# A nanobody against a DksA C4-type domain-containing protein

A tryptophan, offering its broad indole ring from a β-strand, was the landmark of this site. The target was a DksA C4-type domain-containing protein from an unclassified Thalassotalea, possibly one domain of it. All structures and binding outcomes here were computed, not measured.

Target sequence: MIDNKDLLEQFRRFIWQNKTANAIELSIETVDWNGSEPRLKYQVVKILPHDANEQQVEAAMQDLCANSNYFATCALCKKPELAGKMYDEYLCQRCAKSQ

Starting nanobody: QVQLVESGGGSVQPGESLRLSCQASGRSISTYIMAWYRQAPGKQRELVARIAPNGLISYGDSAWGRFTISRDNTRNTVYLQMTSLNVEDTAVYYCNGDLRSASPFEEDEEYWGRGTQVTVSS

Predicted structure:
């Protein structure tokens, strides 16, 4: 089992931190399948106080990385993926197609 | 293929400002996540700032409040405006472009520039 710190290493590239005067917003990349082609979107999923420290921000990011509604790892190719790119809960679309 | 060339580096005194530019060629950067990273001697490379195609921006801790990333898609250029520079900002600054595909059947594409030196000293 991978701990949440190791998950953050895999998924950090998909998580955006936007600090404003009022808040720290954590956003994730998501795939929108509305229409004929998939599109990348950015969705705010957590709001922290503007004075949250680094440990508080990191813990929030680790919690996001553990959420299988947002992120997954393909069981076959082992690549970290956005949940929206998965074929099912175990395989990414590319690996599922090659089965 | 994308080539990235940084410019605007140099030597300045503490408290001064610099504006870095990253000129892209080969493809439009309008769909790329563009970023600035830096690496000081003996340290790991760290994110300074990144900007998504939709304008979402994320700053590294060292840059927040002092640096501003922006992009000009018509000039195919990304900028890093640096203010209130201090000696800890001395590093090689690298431009990065990352094409994130929404398609699950395509791989992401990542490109790096050669870097530009910024030196802050009295």
């Amino acid at each position: 089992m991978i701990d949440n710190k190791d998950l953050l290493e895999q998924f950090r590239r998909f998580i955006w931190q936007n600090k404003t005067a009022n808040a720290i917003e954590l956003s994730i990349e998501t795939v929108d399948w509305n229409g004929s082609e998939p599109r990348l979107k950015y969705q705010v999923v957590k709001i922290l106080p503007h004075d949250a420290n680094e440990q508080q921000v990191e813990a929030a990011m680790q919690d996001l990385c553990a959420n299988s509604n947002y992120f997954a790892t393909c069981a076959l190719c082992k690549k970290p993926e956005l949940a929206g790119k998965m074929y099912d809960e175990y395989l990414c679309q590319r690996c599922a197609k090659s089965q | 293929q994308v080539q990235l060339v940084e410019s605007g580096g140099g030597s300045v005194q503490p408290g001064e400002s610099l504006r870095l530019s990253c000129q892209a060629s080969g493809r439009s950067i309008s769909t790329y996540i563009m970023a600035w990273y830096r690496q000081a001697p003996g340290k790991q490379r760290e994110l300074v700032a990144r900007i998504a195609p939709n304008g979402l921006i994320s700053y590294g801790d060292s840059a927040w409040g002092r640096f501003t990333i922006s992009r000009d898609n018509t000039r195919n250029t990304v900028y890093l405006q640096m203010t209130s520079l201090n000696v800890e900002d001395t590093a090689v600054y690298y431009c990065n472009g990352d094409l994130r595909s929404a398609s699950p059947f395509e791989e992401d594409e990542e490109y790096w520039g050669r870097g530009t030196q910024v030196t802050v000293s009295s």

Numbering runs sequentially along each chain, not by an antibody scheme. The tryptophan, target W16, met binder I33 of CDR1 and R50, A52, L56 and S58 of CDR2. CDR3 stretched across target P38, R39 and L40 toward a basic region including K85, R94 and K97.

Each variant was made from, and compared with, the incumbent, the best design so far. All replacements were in the binder.

## I51Y/I57H

The I51Y/I57H variant, modelled with the target, was seemingly a weaker binder. Both CDR2 positions only grazed target W16, before and after. Their neighbour S58, however, lost W16 and its hydrogen bond to the target's Q17 backbone, suggesting that the rings disturbed the loop.

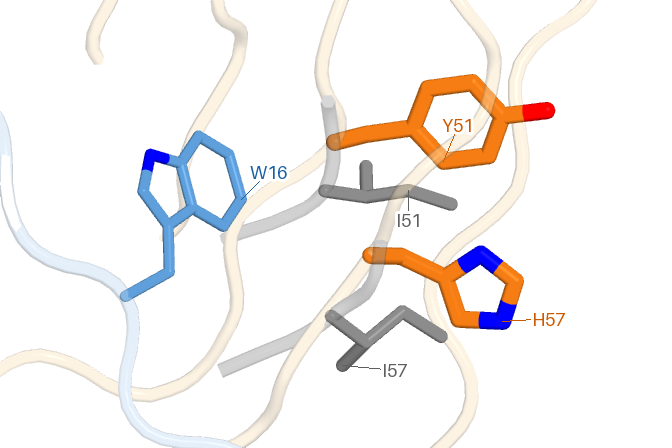
I51Y/I57H beside target W16, with old side chains gray, new ones orange and target residues blue. Each close-up shows one of several predicted models, with close polar atoms joined by dashes; the text counts only contacts that most of the models share.

## N54L/S58N

The predicted affinity of N54L/S58N, set against the incumbent, came out behind. In CDR2, N54 had rested against target Y42, but leucine found no steady partner. N58 kept target W16 while dropping serine's hydrogen bond to the Q17 backbone. Either loss could have mattered.

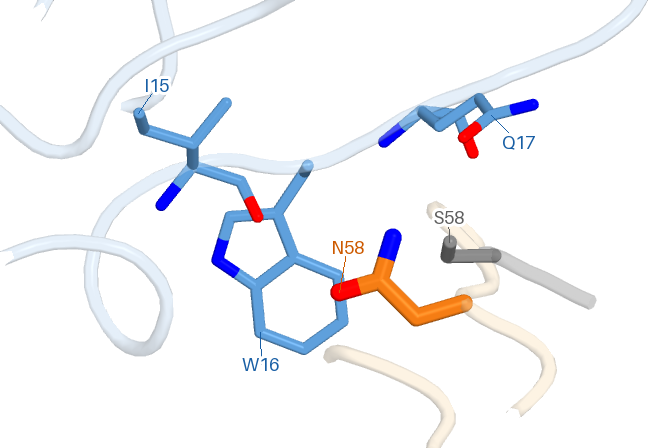
S58N with target I15, W16 and Q17.

## N54T/S58D

N54T/S58D was predicted to make the nanobody bind better. T54 preserved the contact with target Y42. D58 lay against target W16 and Q17 and formed a salt bridge with R12. Binder R50 now also sat near R12, so the carboxylate may have eased repulsion between the arginines. Both replacements were carried forward in the new incumbent.

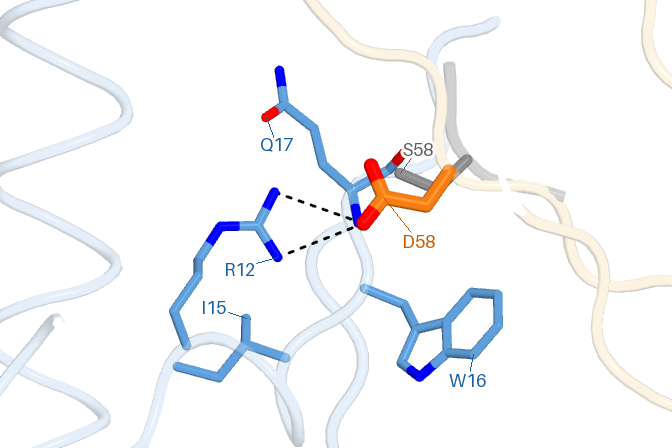
S58D with target R12, I15, W16 and Q17.

## D58N/D98S

Modelled in complex, D58N/D98S appeared to be a weaker binder. Neutral N58 exchanged the salt bridge with target R12 for hydrogen bonds to the R12 and I15 backbones. In CDR3, D98 had only brushed target R13 in the incumbent, and serine made no lasting contact. The pose shifted: framework D61 took over R12, while binder R50 lost the I15 backbone and A52 lost Y42.

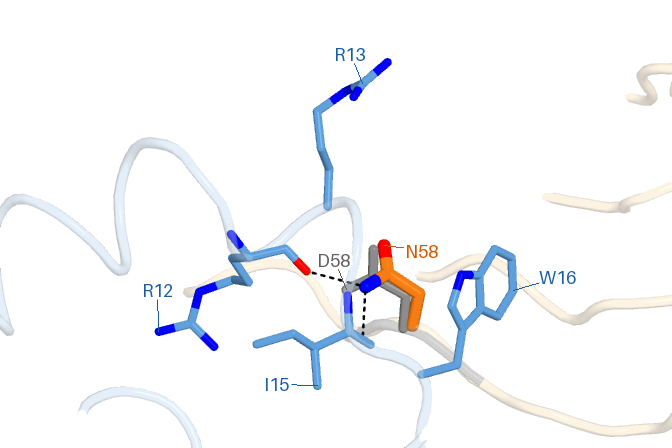
D58N with target R12, R13, I15 and W16, the old binder laid onto the new pose.

## S101G/F105P

In predicted affinity, S101G/F105P came out about even with the incumbent. Glycine gave up the CDR3 backbone's hydrogen bond to target K85. F105 had leaned on target Q93, R94 and K97; proline kept Q93 and made a backbone hydrogen bond to R94. Binder D108 gained a salt bridge with K85, perhaps offsetting the losses. The incumbent stayed.

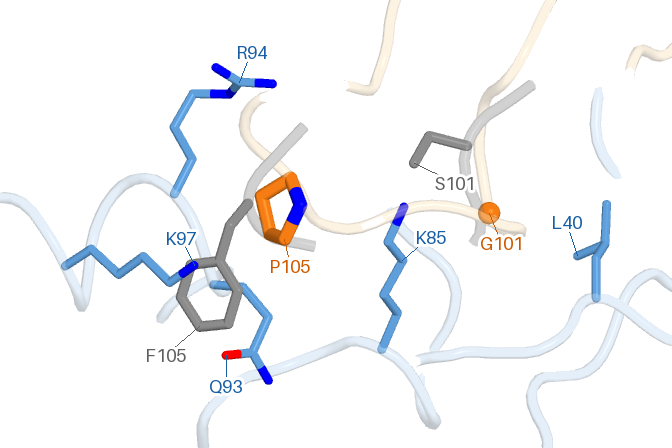
S101G/F105P with target L40, K85, Q93, R94 and K97.

## L56F/A102L

L56F/A102L made little difference to predicted binding. In CDR2, F56 kept target W16 and Y42 and traded N18 for S27. In CDR3, L102 added target V31 and K85 to alanine's P38, R39 and L40. But binder P104 lost W33 and K85, and D58 lost its salt bridge with R12. Gains and losses may have cancelled, and neither replacement was kept.

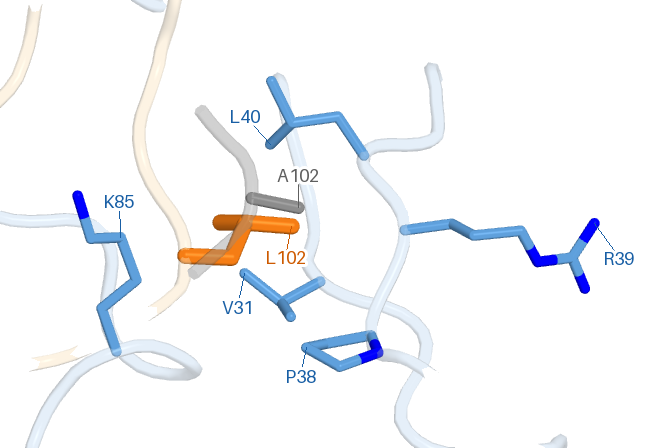
A102L with target V31, P38, R39, L40 and K85.

## D58S/S101L

The modelled D58S/S101L variant was seemingly a weaker binder. Serine recovered its hydrogen bond to the target's Q17 backbone but surrendered the R12 salt bridge. L101 kept the backbone hydrogen bond to target K85, which needs no particular side chain. The missing charge was the likelier cause, though binder R100 also slipped off target L40.

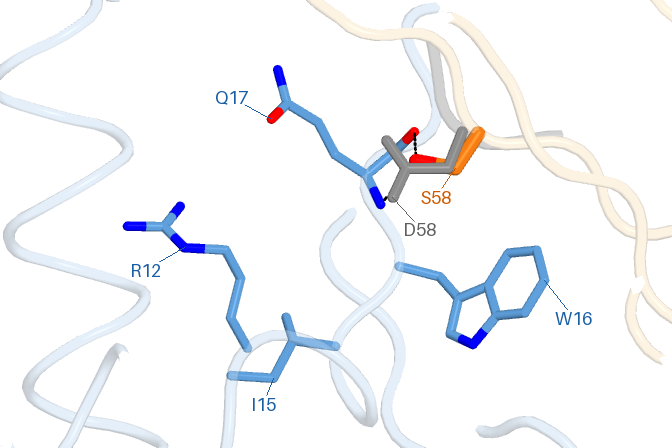
D58S with target R12, I15, W16 and Q17.

## T54L/A102V

The computed affinity of T54L/A102V fell behind the incumbent's. Leucine at 54 again failed to hold target Y42. V102 added target V31 to alanine's contacts, but binder P104 lost W33 and K85, and F105 lost Q93. A branched side chain may have displaced the neighbouring stretch of CDR3.

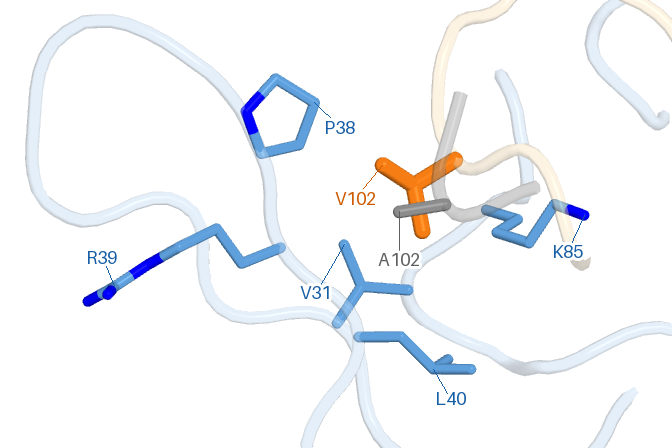
A102V with target V31, P38, R39, L40 and K85.

## I57T/D58N

I57T/D58N was predicted to make binding far worse. N58 kept target W16 but lost Q17 and the R12 salt bridge, and binder F105 left R94. Threonine, like isoleucine, only skimmed target W16, Q17 and N18. The contacts did not fully explain so large a drop; I57 may have helped shape CDR2.

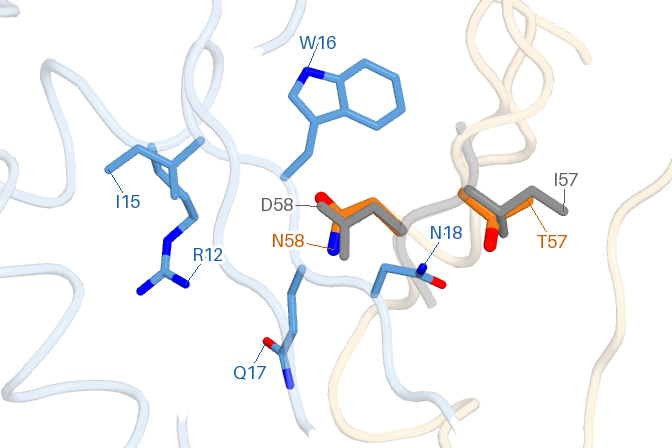
I57T/D58N with target R12, I15, W16, Q17 and N18.

## I33H/D108L

In the model, I33H/D108L looked like a weaker binder. H33 stayed against target W16 and added a hydrogen bond to Y42. In CDR3, leucine could not reproduce D108's salt bridge with target R13, and binder R100 lost its packing against R13 and L40. The CDR3 losses may have outweighed the new bond.

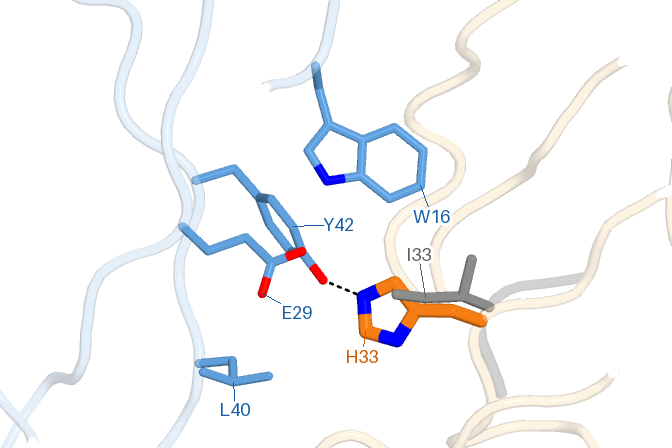
I33H with target W16, E29, L40 and Y42.

## I57L/R100D

Set against the incumbent, I57L/R100D came out behind in predicted affinity. L57 remained peripheral. R100 had formed a salt bridge with target E29 while lying near the like-charged R13. Aspartate paired with R13 instead but sat close to E29. Reversing the charge apparently just moved the conflict.

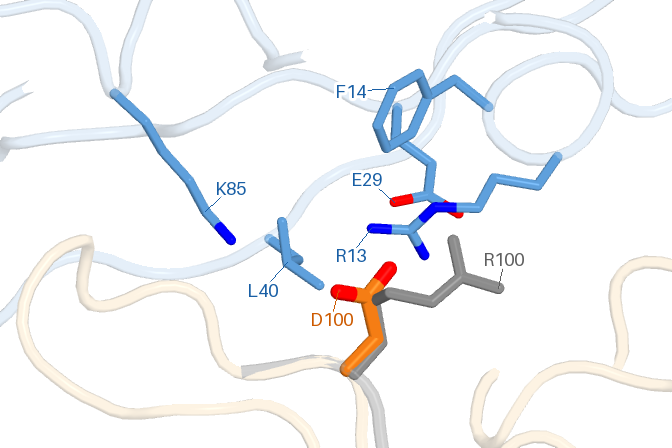
R100D with target R13, F14, E29, L40 and K85.

## L56F/F105D

L56F/F105D was expected to make the nanobody bind worse. F56 touched target W16 and S27 but lost leucine's N18 and Y42. D105 formed a salt bridge with target K97 while giving up Q93 and R94. Pairing with a flexible lysine may have been too little to repay the lost packing.

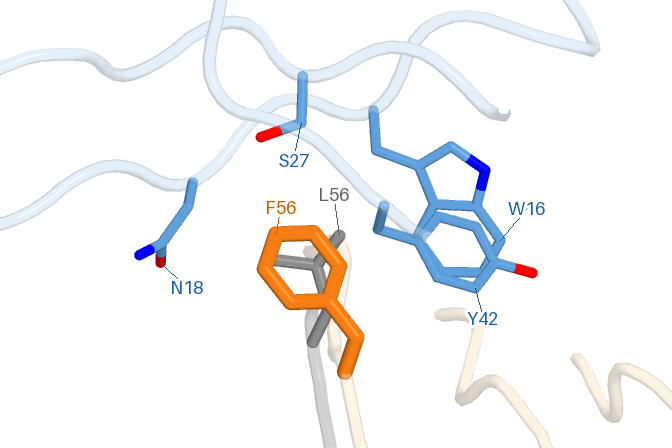
L56F with target W16, N18, S27 and Y42.

## I33S/L56Y

The I33S/L56Y variant was seemingly a weaker binder when modelled. S33 still reached target W16, though with less nonpolar surface to offer. Y56 kept W16 and hydrogen-bonded to target S27, but left N18 and Y42. Poorer cover of the target's aromatic rings was a plausible cost.

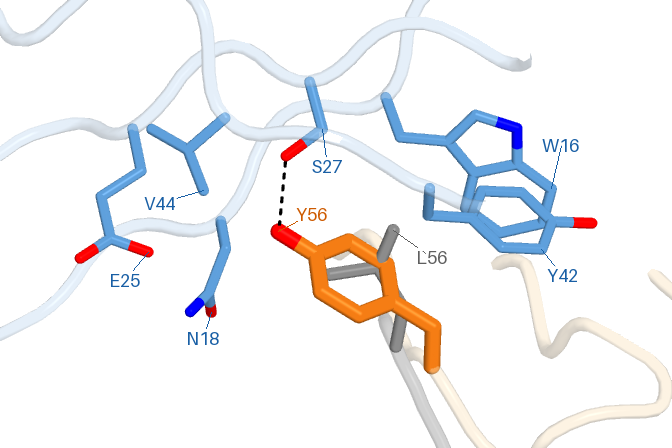
L56Y with target W16, N18, E25, S27, Y42 and V44.

## T54S/L56F

The predicted affinity of T54S/L56F trailed the incumbent's. Without threonine's methyl group, S54 hardly reached target Y42. F56 contacted target W16, S27 and Y42. Binder D58 lost its R12 salt bridge, as in L56F/A102L, but here CDR3 gained nothing that might compensate.

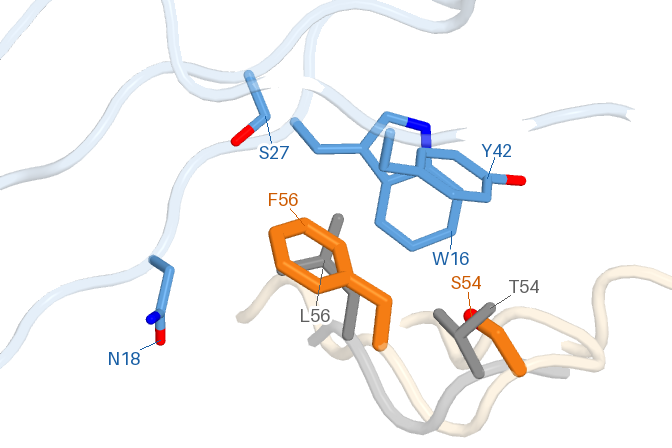
T54S/L56F with target W16, N18, S27 and Y42.

## I33E/A102N

I33E/A102N left predicted binding about the same. E33 kept target W16 and hydrogen-bonded to Y42, at the price of approaching the like-charged E29. N102 exchanged alanine's packing for a hydrogen bond to the target's L40 backbone. Polar residues were thus tolerated at both positions together, but the incumbent remained.

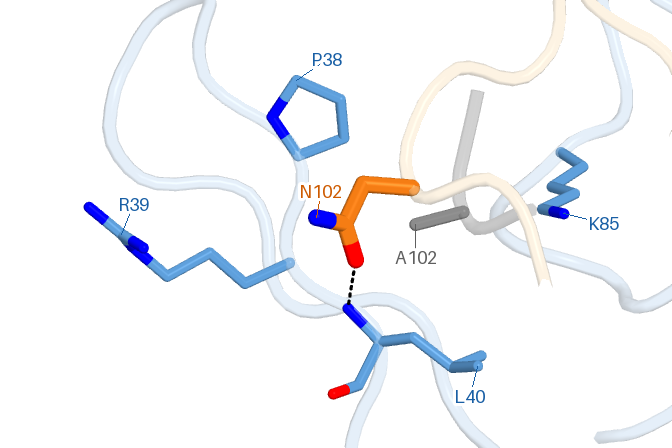
A102N with target P38, R39, L40 and K85.

## I33K/R50M

Modelled with the target, I33K/R50M appeared to be a far weaker binder. In CDR2, methionine still touched target W16 but could not supply arginine's hydrogen bonds to the R13 and I15 backbones. K33 kept W16 and reached the R13 backbone, yet brought a positive charge near that arginine. Binder E107 also lost its salt bridge with R94. Lost anchoring and new repulsion probably both contributed.

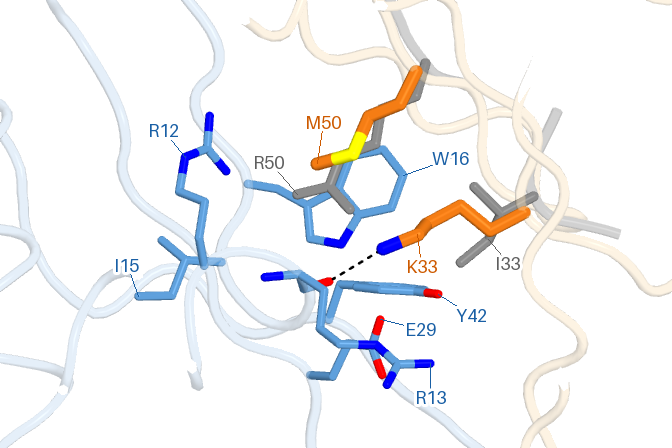
I33K/R50M with target R12, R13, I15, W16, E29 and Y42.

## R100Y/S103H

The predicted affinity of R100Y/S103H came out ahead of the incumbent's. Tyrosine gave up the salt bridge with target E29 but ended the repulsion with R13. It nestled among target R13, F14, L40, L82 and K85, hydrogen-bonding to E81 and the L82 backbone. H103 settled against target P38, which serine had only grazed, and binder D108 switched its salt bridge from R13 to K79.

A neutral ring with a polar tip seemed well suited to this mixed pocket, although neither replacement was tried alone. Both were carried forward.

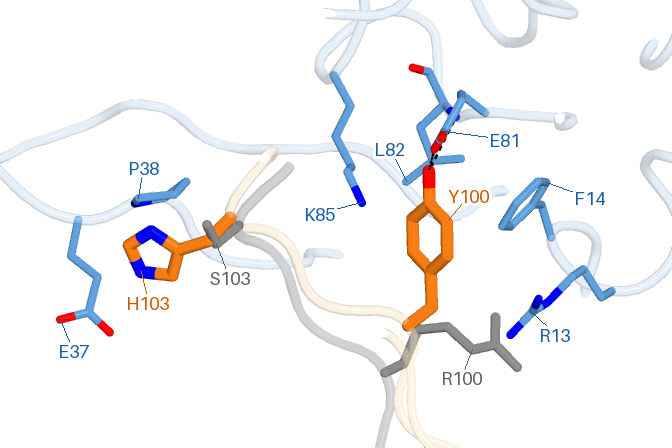
R100Y/S103H with target R13, F14, E37, P38, E81, L82 and K85.

## D58T/Y59H

D58T/Y59H was predicted to make the new incumbent bind worse. T58 hydrogen-bonded to the target's Q17 backbone but lost W16 and the R12 salt bridge. Its CDR2 neighbour at 59 scarcely met Q17 as either tyrosine or histidine, so suspicion fell mainly on the loss of aspartate.

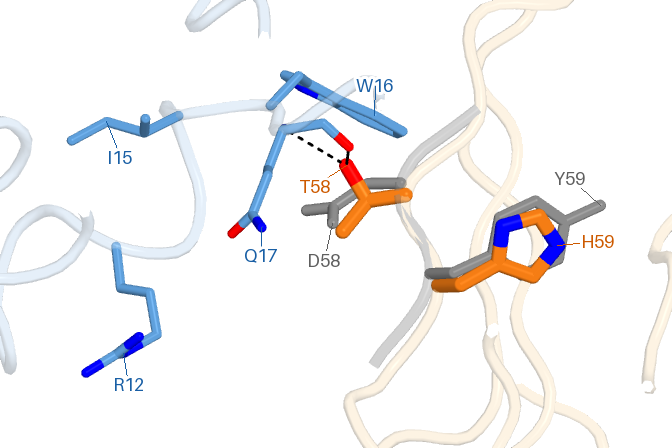
D58T/Y59H with target R12, I15, W16 and Q17.

## The resulting design

The best design overall carried N54T/S58D/R100Y/S103H. Its interface was confidently modelled, and it was predicted to bind far better than the start.

Final sequence: QVQLVESGGGSVQPGESLRLSCQASGRSISTYIMAWYRQAPGKQRELVARIAPTGLIDYGDSAWGRFTISRDNTRNTVYLQMTSLNVEDTAVYYCNGDLYSAHPFEEDEEYWGRGTQVTVSS

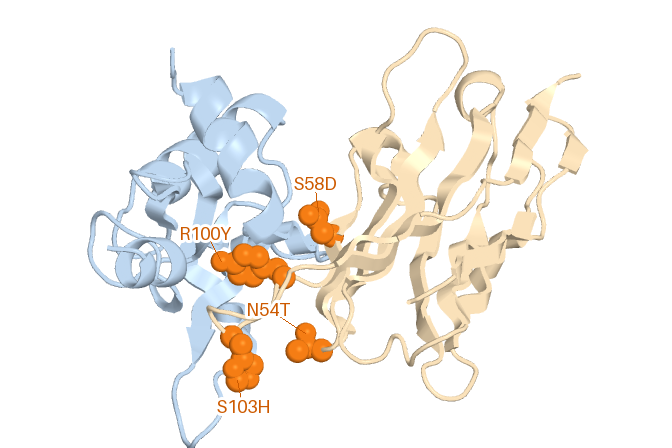
The whole final complex, with the target pale blue, the binder pale orange and side chains that differ from the start as orange spheres.

## What the predictions favored

Because replacements came in pairs, preferences at single positions remained inferences.

Around target W16 and Y42, the predictions favored compact side chains: binder I33, A52, T54 and L56. R50 supplied hydrogen bonds to the target backbone, and D58 supplied a negative charge facing R12. Every variant that replaced D58 with a neutral residue fared worse.

In CDR3, they favored a neutral, hydrogen-bonding aromatic at 100, between target F14, L40 and L82, accompanied by H103 against P38. Alanine sufficed at 102. P104 and F105 covered target W33, Q93 and K97 between them, though proline at 105 was tolerated alongside S101G. Acidic D98, E107 and D108 matched target R13, R94 and K79.

The predictions argued against leucine at 54, removing R50, and placing positive charge beside target R13. Aromatic rings at 56 never brought an improvement, and every variant that altered I57 fell behind, despite that residue's marginal contact with the target.